The starting design is a 66-residue minibinder that lays two helices against a Streptomyces protein containing the N-terminal domain of a type I restriction-modification system M subunit.

Target sequence: MAVTQQEIENRLWDAADELRVAMPEAQYSSVVFPLMFWKYLSDTWEHTHQTFLKENEDLDLSAEEADEVEYSNYQTFKIPFIFPGTVAESRASWSSILATVAQHGLGQRVRASLQAIESANPDKFSRIFGSMTWTSEAVLPGEVLASVMRTMNRVPQRLAALSARVIRGYSVPSSRCPQR

Starting binder sequence: MSKDFKEIISDFIPLFLIFFRIFRRYSSRGRDDHDHDDDDDDDDDHEQLLREALRFLEKLEKILHQ

Computed backbone of the complex, before any changes:
């Protein structure tokens, strides 16, 4: 099903507005901006990752060996595996962590993922995700964080196609009939 | 040729600006009613959103220029 620009905008606001049960609107951006960037990096990495898998499906490599080949030849930044204390062999990617939302400790796994990305890419992503205080259960219950992530996940997998369209085609201000 | 790292980061900036405009549009929309006591609060919320957006953009700009 094709997703319109208006639907994408509504989904993004709906995701941000899930935070109203936990914080005032003035603080939404402290959560949403890092999440948006993490999702963008994850989607970008995953797209390239699928290319790597298709071009290398005949190789019999360990996970670590495959990552070295992929990083050397395909990717420009790393999304590493996170510690086993969360989900064994989970990557620090949006899709991997989202697959675990039914398990306890979502905020902890999100924080571990963002920290792992910063640590694996110290020249590129030093402190980009901010303080991450919102990953604490006391600040943002895991159930609310899960709802935000699930709602954001309804945005198209490849935001690049949307950005290209929106950047070159600006708005179409047809008759802006008021009163809705 | 696959995108290099700086191109990937640079392509995020227009996406971020789209999201920033959405936040401003929807946030102020709930404030059109006749509850005028909170006008100062609305201005503070918009100022805070702008400061957070500029701070985040500054981080991205540093990545692009290192």
């Amino acid at each position: 099903m094709a997703v319109t620009q208006q639907e994408i905008e509504n989904r993004l606001w709906d995701a941000a507005d899930e935070l109203r049960v936990a914080m005032p609107e003035a603080q939404y951006s402290s959560v949403v901006f890092p999440l948006m960037f993490w999702k963008y990096l994850s989607d970008t990495w995953e797209h390239t990752h699928q290319t790597f898998l298709k071009e290398n499906e005949d190789l019999d490599l360990s996970a670590e060996e495959a990552d070295e080949v992929e990083y050397s030849n395909y990717q420009t930044f790393k999304i590493p595996f996170i510690f086993p204390g969360t989900v064994a062999e989970s990557r620090a990617s949006w899709s991997s962590i989202l697959a675990t939302v039914a398990q306890h400790g979502l905020g902890q796994r999100v924080r571990a993922s963002l920290q792992a990305i910063e640590s694996a890419n110290p020249d590129k992503f030093s402190r980009i995700f901010g303080s991450m205080t919102w990953t604490s259960e006391a600040v943002l219950p895991g159930e609310v964080l899960a709802s935000v992530m699930r709602t954001m996940n309804r945005v198209p997998q490849r935001l690049a196609a949307l950005s290209a369209r929106v950047i070159r085609g600006y708005s179409v201000p047809s008759s802006r009939c008021p009163q809705r | 040729m696959s995108k290099d790292f700086k191109e990937i980061i640079s392509d995020f900036i227009p996406l971020f600006l789209i999201f920033f405009r959405i936040f401003r549009r929807y946030s102020s929309r709930g404030r059109d009613d006749h509850d005028h006591d909170d006008d100062d609060d609305d201005d503070d919320d918009h100022e805070q959103l702008l400061r957070e957006a500029l701070r985040f953009l500054e981080k991205l700009e540093k990545i692009l220029h290192q």

All complexes described here are computed models, and the binding outcomes drawn from them are predictions, not measurements.

The binder's first helix runs along a largely hydrophobic surface, from target F77 and F125 past F37 and Y40 to L12 and W13. Its second helix meets target A26, F33, F37 and I128. Each variant is compared with the baseline, the best design so far. Mutated residues always belong to the binder, and their contact partners to the target.

## Variant 1: I22L

Binder I22, in the first helix, rests against target E9 and L12. I22L appears detrimental to predicted binding. Leucine keeps both partners and adds W13, but the pose shifts, separating binder F23 from target V32 and breaking the hydrogen bond from binder Q66 to the target D123 backbone. Isoleucine's branching may fit here better.

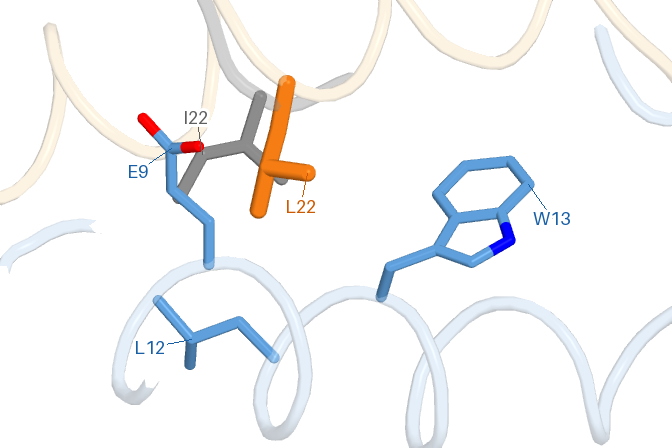
I22L beside target E9, L12 and W13, with the old side chain gray, the new one orange and target residues blue. Only one of the repeated predictions is pictured each time, with dashes for its possible hydrogen bonds; only those that persist from model to model count as bonds in the text.

## Variant 2: P14E

Binder P14, in the first helix, touches target I167. The binder bearing P14E is predicted to engage the target about as tightly as the baseline does. Glutamate exchanges that contact for a salt bridge with R168, apparently an even trade, and is not carried forward.

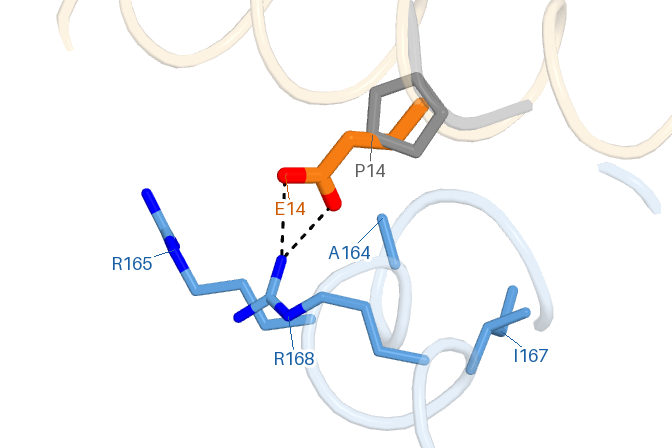
P14E near target I167 and R168.

## Variant 3: L15Y+R25Y

In the first helix, L15 contacts target Y40, L159 and S163, while R25 forms a salt bridge with E9. Where L15Y+R25Y is made, predicted affinity slips. Y15 now meets M36, V155 and L159, and Y25 finds no lasting partner. Either the lost charge pair or the bulkier ring at position 15 could be responsible.

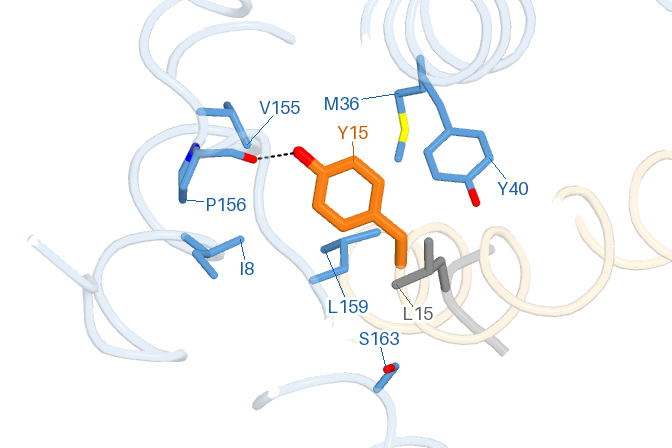
L15Y among target M36, Y40, V155, L159 and S163.

## Variant 4: I8K

Binder I8, early in the first helix, sits against target Y40, T44 and F77, and its backbone hydrogen-bonds to Y40. With I8K in place, the binder is predicted to underperform the baseline by a wide margin. No reliable pose emerges, plausibly because burying a charge among aromatic rings is costly.

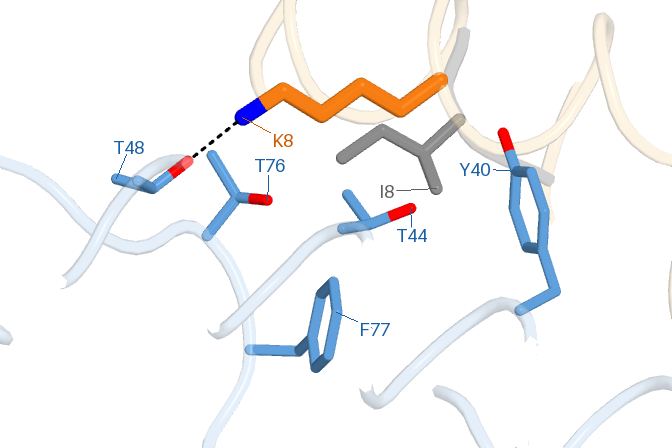
I8K beside target Y40, T44 and F77.

## Variant 5: F56V+I63V

In the second helix, F56 lies against target F33 and F37, while I63 only grazes K124, F125 and I128. F56V+I63V appears severely detrimental to predicted binding. The binder's placement becomes uncertain. Removing a ring from the aromatic cluster is a likely cause, though neither mutation is tested alone.

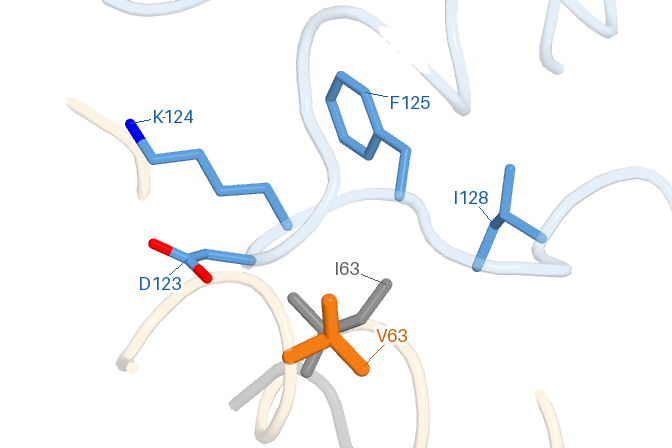
I63V near target K124, F125 and I128.

## Variant 6: F5W+F12Y

In the first helix, F5 contacts target F77, K124 and F125, and F12 contacts M36, F37 and Y40. The binder bearing F5W+F12Y is predicted to engage the target far less tightly than the baseline does. The model gives no dependable arrangement. The larger ring, the added hydroxyl or both may crowd these sites.

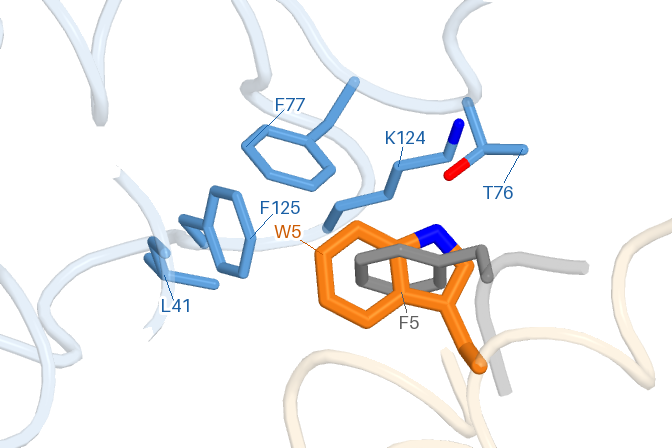
F5W, laid onto the baseline pose, near target F77, K124 and F125.

## Variant 7: F23Y

Binder F23, late in the first helix, nestles among target W13, A16, Y28, S29 and V32. Where F23Y is made, computed affinity drops. Tyrosine touches only W13 and E25, suggesting that its hydroxyl keeps the ring from settling into the pocket.

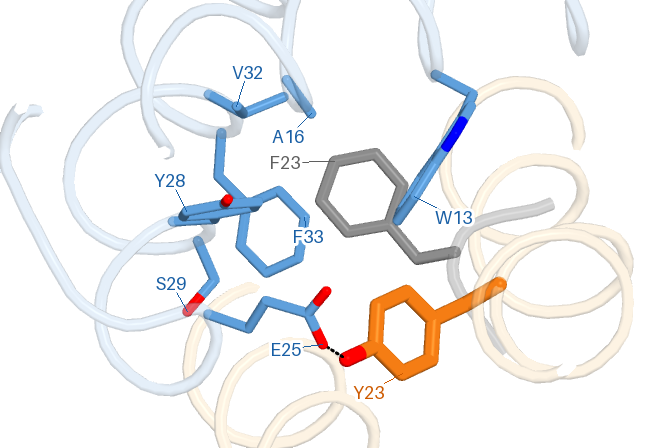
F23Y among target W13, A16, E25, Y28, S29 and V32.

## Variant 8: I8L+Q48E

Binder I8 contacts target Y40, T44 and F77, and Q48, in the second helix, touches A26. With I8L+Q48E in place, the modelled binder underperforms the baseline. Both new residues keep the same partners, so their contacts do not explain the decline. Elsewhere, binder I18 reaches target E9, and binder Q66 loses its hydrogen bond to D123.

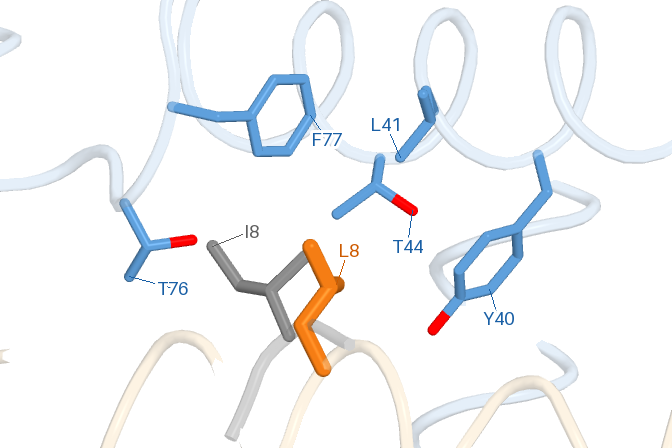
I8L beside target Y40, T44 and F77.

## Variant 9: F23G+F56W

Binder F23 fills the pocket beside target W13, and F56 meets target F33 and F37. F23G+F56W appears strongly detrimental to predicted binding. W56 adds P34 and I128 as partners, but G23 makes no stable contact, and binder Y26 loses its hydrogen bond to N10. Glycine probably empties the pocket and loosens the helix, although tryptophan may also contribute.

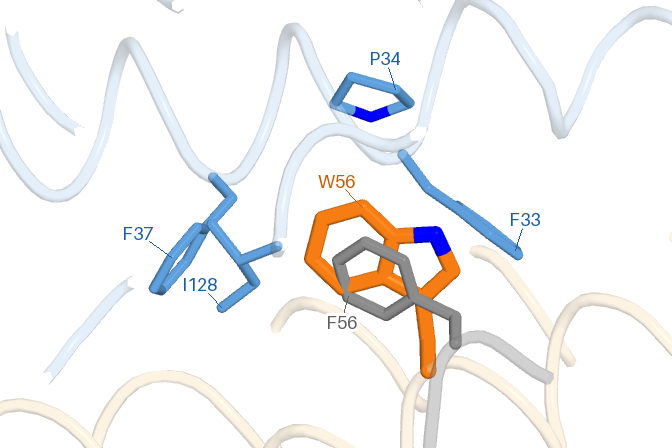
F56W against target F33, P34, F37 and I128.

## Variant 10: F12M+I63V

Binder F12 rests on target M36, F37 and Y40, while I63 skims K124, F125 and I128. Where F12M+I63V is made, predicted affinity falls steeply. The binder has no well-defined position. Flexible methionine may replace a flat ring poorly, but I63V also occurs in variant 5 and cannot be assumed harmless.

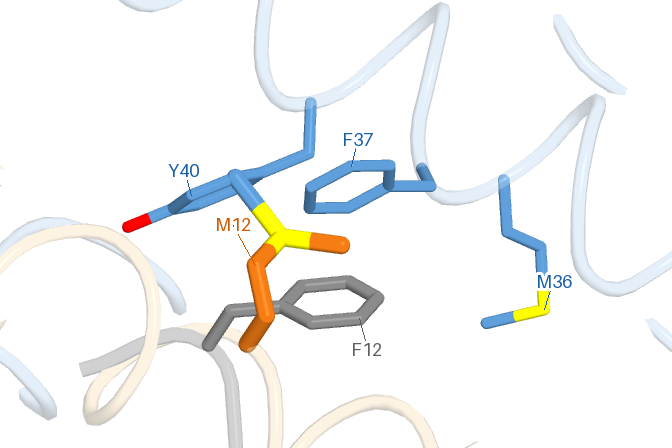
F12M against target M36, F37 and Y40.

## Variant 11: L15I+E52N

Binder L15 contacts target Y40, L159 and S163, while E52, in the second helix, hardly reaches S29, S30 and F33. With L15I+E52N in place, the binder is predicted to outperform the baseline, and both mutations are carried forward. I15 retains only Y40, while N52 hydrogen-bonds to S30 and the A26 backbone. Binder R21 also gains a salt bridge with E9. Unlike glutamate, asparagine can donate hydrogen bonds, which may explain the gain, but the two mutations are not separated.

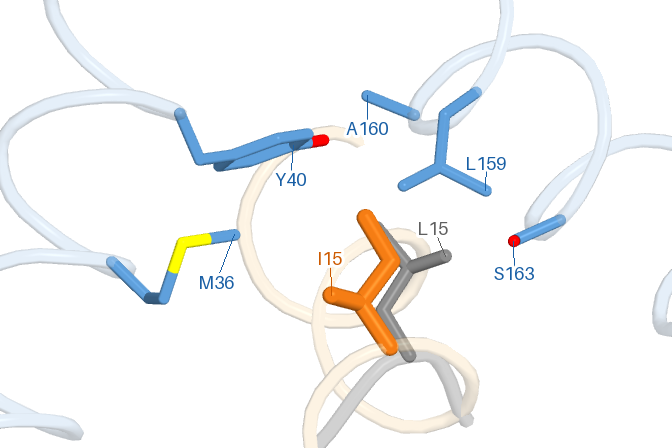
L15I among target M36, Y40, L159 and S163.

## Variant 12: F16D

Binder F16, midway along the first helix, leans on target F33. F16D appears highly detrimental to predicted binding relative to the new baseline. No trustworthy pose remains, probably because a short, charged side chain replaces a ring in a nonpolar setting.

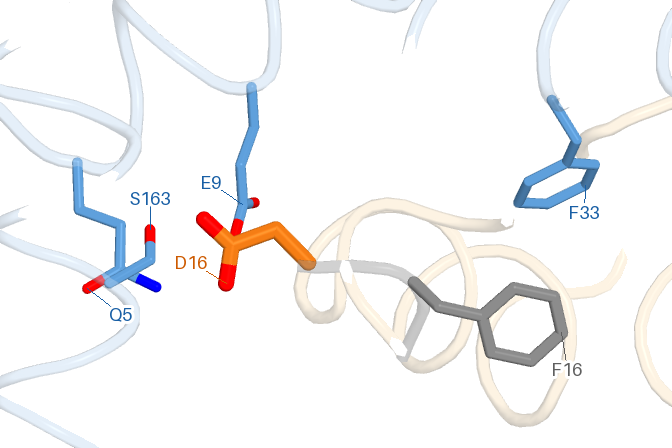
F16D, laid onto the baseline pose, with target Q5, E9, F33 and S163.

## Variant 13: F12Y+Y26W

Binder F12 contacts target M36, F37 and Y40. Near the end of the same helix, Y26 rests on W13 and hydrogen-bonds to Q6 and N10. The binder bearing F12Y+Y26W is expected to engage the target much less tightly than the baseline does. Its placement is unresolved. Both variants containing F12Y fare badly, hinting that a buried hydroxyl is unwelcome, though Y26W also removes a hydrogen-bonding hydroxyl.

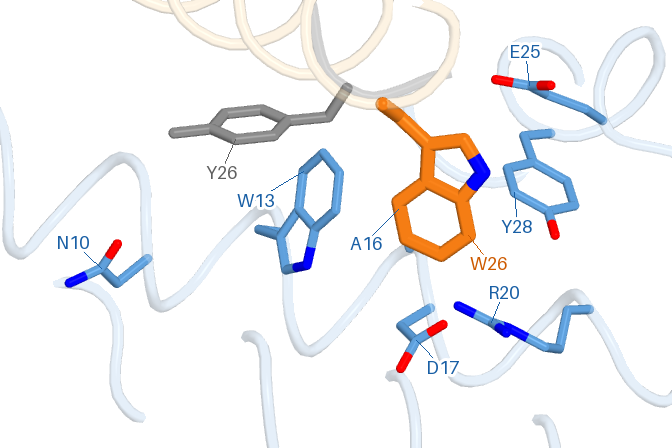
Y26W near target N10, W13 and E25.

## Variant 14: D11E

Binder D11, in the first helix, only brushes target Y40. Where D11E is made, predicted affinity climbs, and the mutation joins the baseline. E11 still makes only marginal contact with Y40, while binder F56 gains target P34. The local contacts do not explain the improvement; glutamate's greater helix propensity is one possibility.

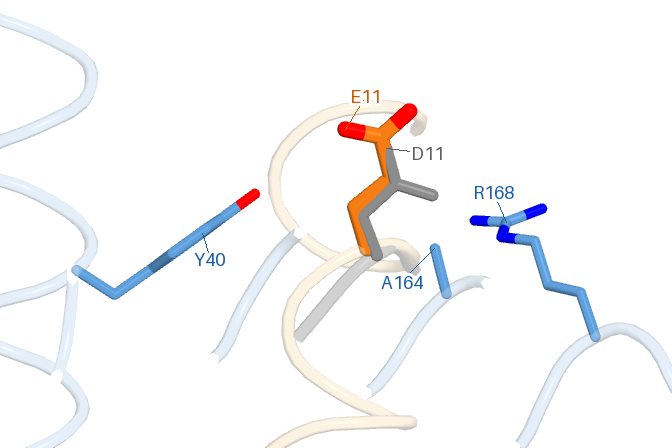
D11E with target Y40, A164 and R168.

## Variant 15: K59R+L60M

In the second helix, K59 lies against target I128 and L60 against F37. With K59R+L60M in place, the binder is predicted to fall far short of the baseline. Both contacts persist, and R59 adds a hydrogen bond to the I128 backbone. Other contacts appear elsewhere, but binder F56 loses I128. Disturbed packing there may matter, although the contacts hardly account for so large a loss.

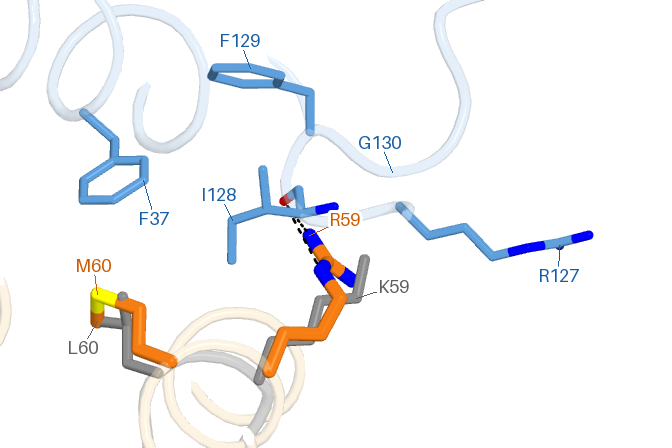
K59R+L60M beside target F37, R127, I128 and G130.

## The final design and what the target favors

The best design is variant 14, which carries D11E+L15I+E52N and is predicted to bind far better than the starting design.

Final binder sequence: MSKDFKEIISEFIPIFLIFFRIFRRYSSRGRDDHDHDDDDDDDDDHEQLLRNALRFLEKLEKILHQ

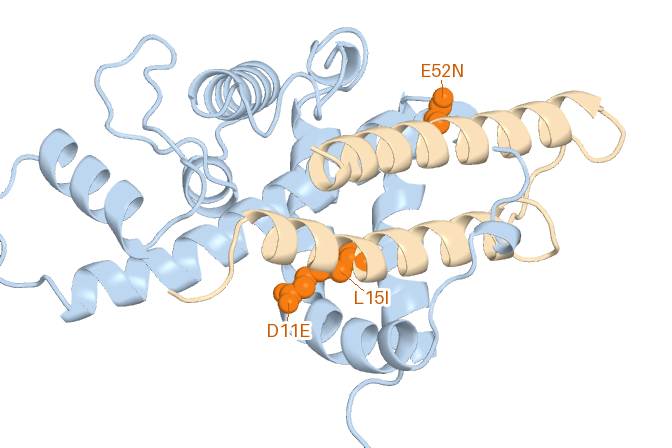
The final complex, with the target pale blue, the binder pale orange and side chains that differ from the start as orange spheres.

The predictions favor an intact hydrophobic face. Binder F5 and I8 cover the region around target F77, binder F12, F16, F19, F56 and L60 surround the target helix bearing F33, M36 and F37, and binder I22 and F23 sit beside target W13. Single mutations support isoleucine at positions 8 and 22 and phenylalanine at 16 and 23. Support for keeping binder F5, F12, Y26, F56, K59, L60 and I63 comes only from paired mutations.

Around that face, the models favor binder R21 and R25 opposite target E9, and binder Y26 bonding to target Q6 and N10. They also favor glutamate at position 11, and isoleucine at 15 together with asparagine at 52, whose hydrogen bond to the target A26 backbone persists in the final design.

The predictions argue against placing charges at hydrophobic binder positions such as 8 and 16, and for caution in shrinking, enlarging or hydroxylating the interface phenylalanines. Extra contacts alone do not ensure better predicted binding; the favored changes are modest ones that leave the aromatic core in place.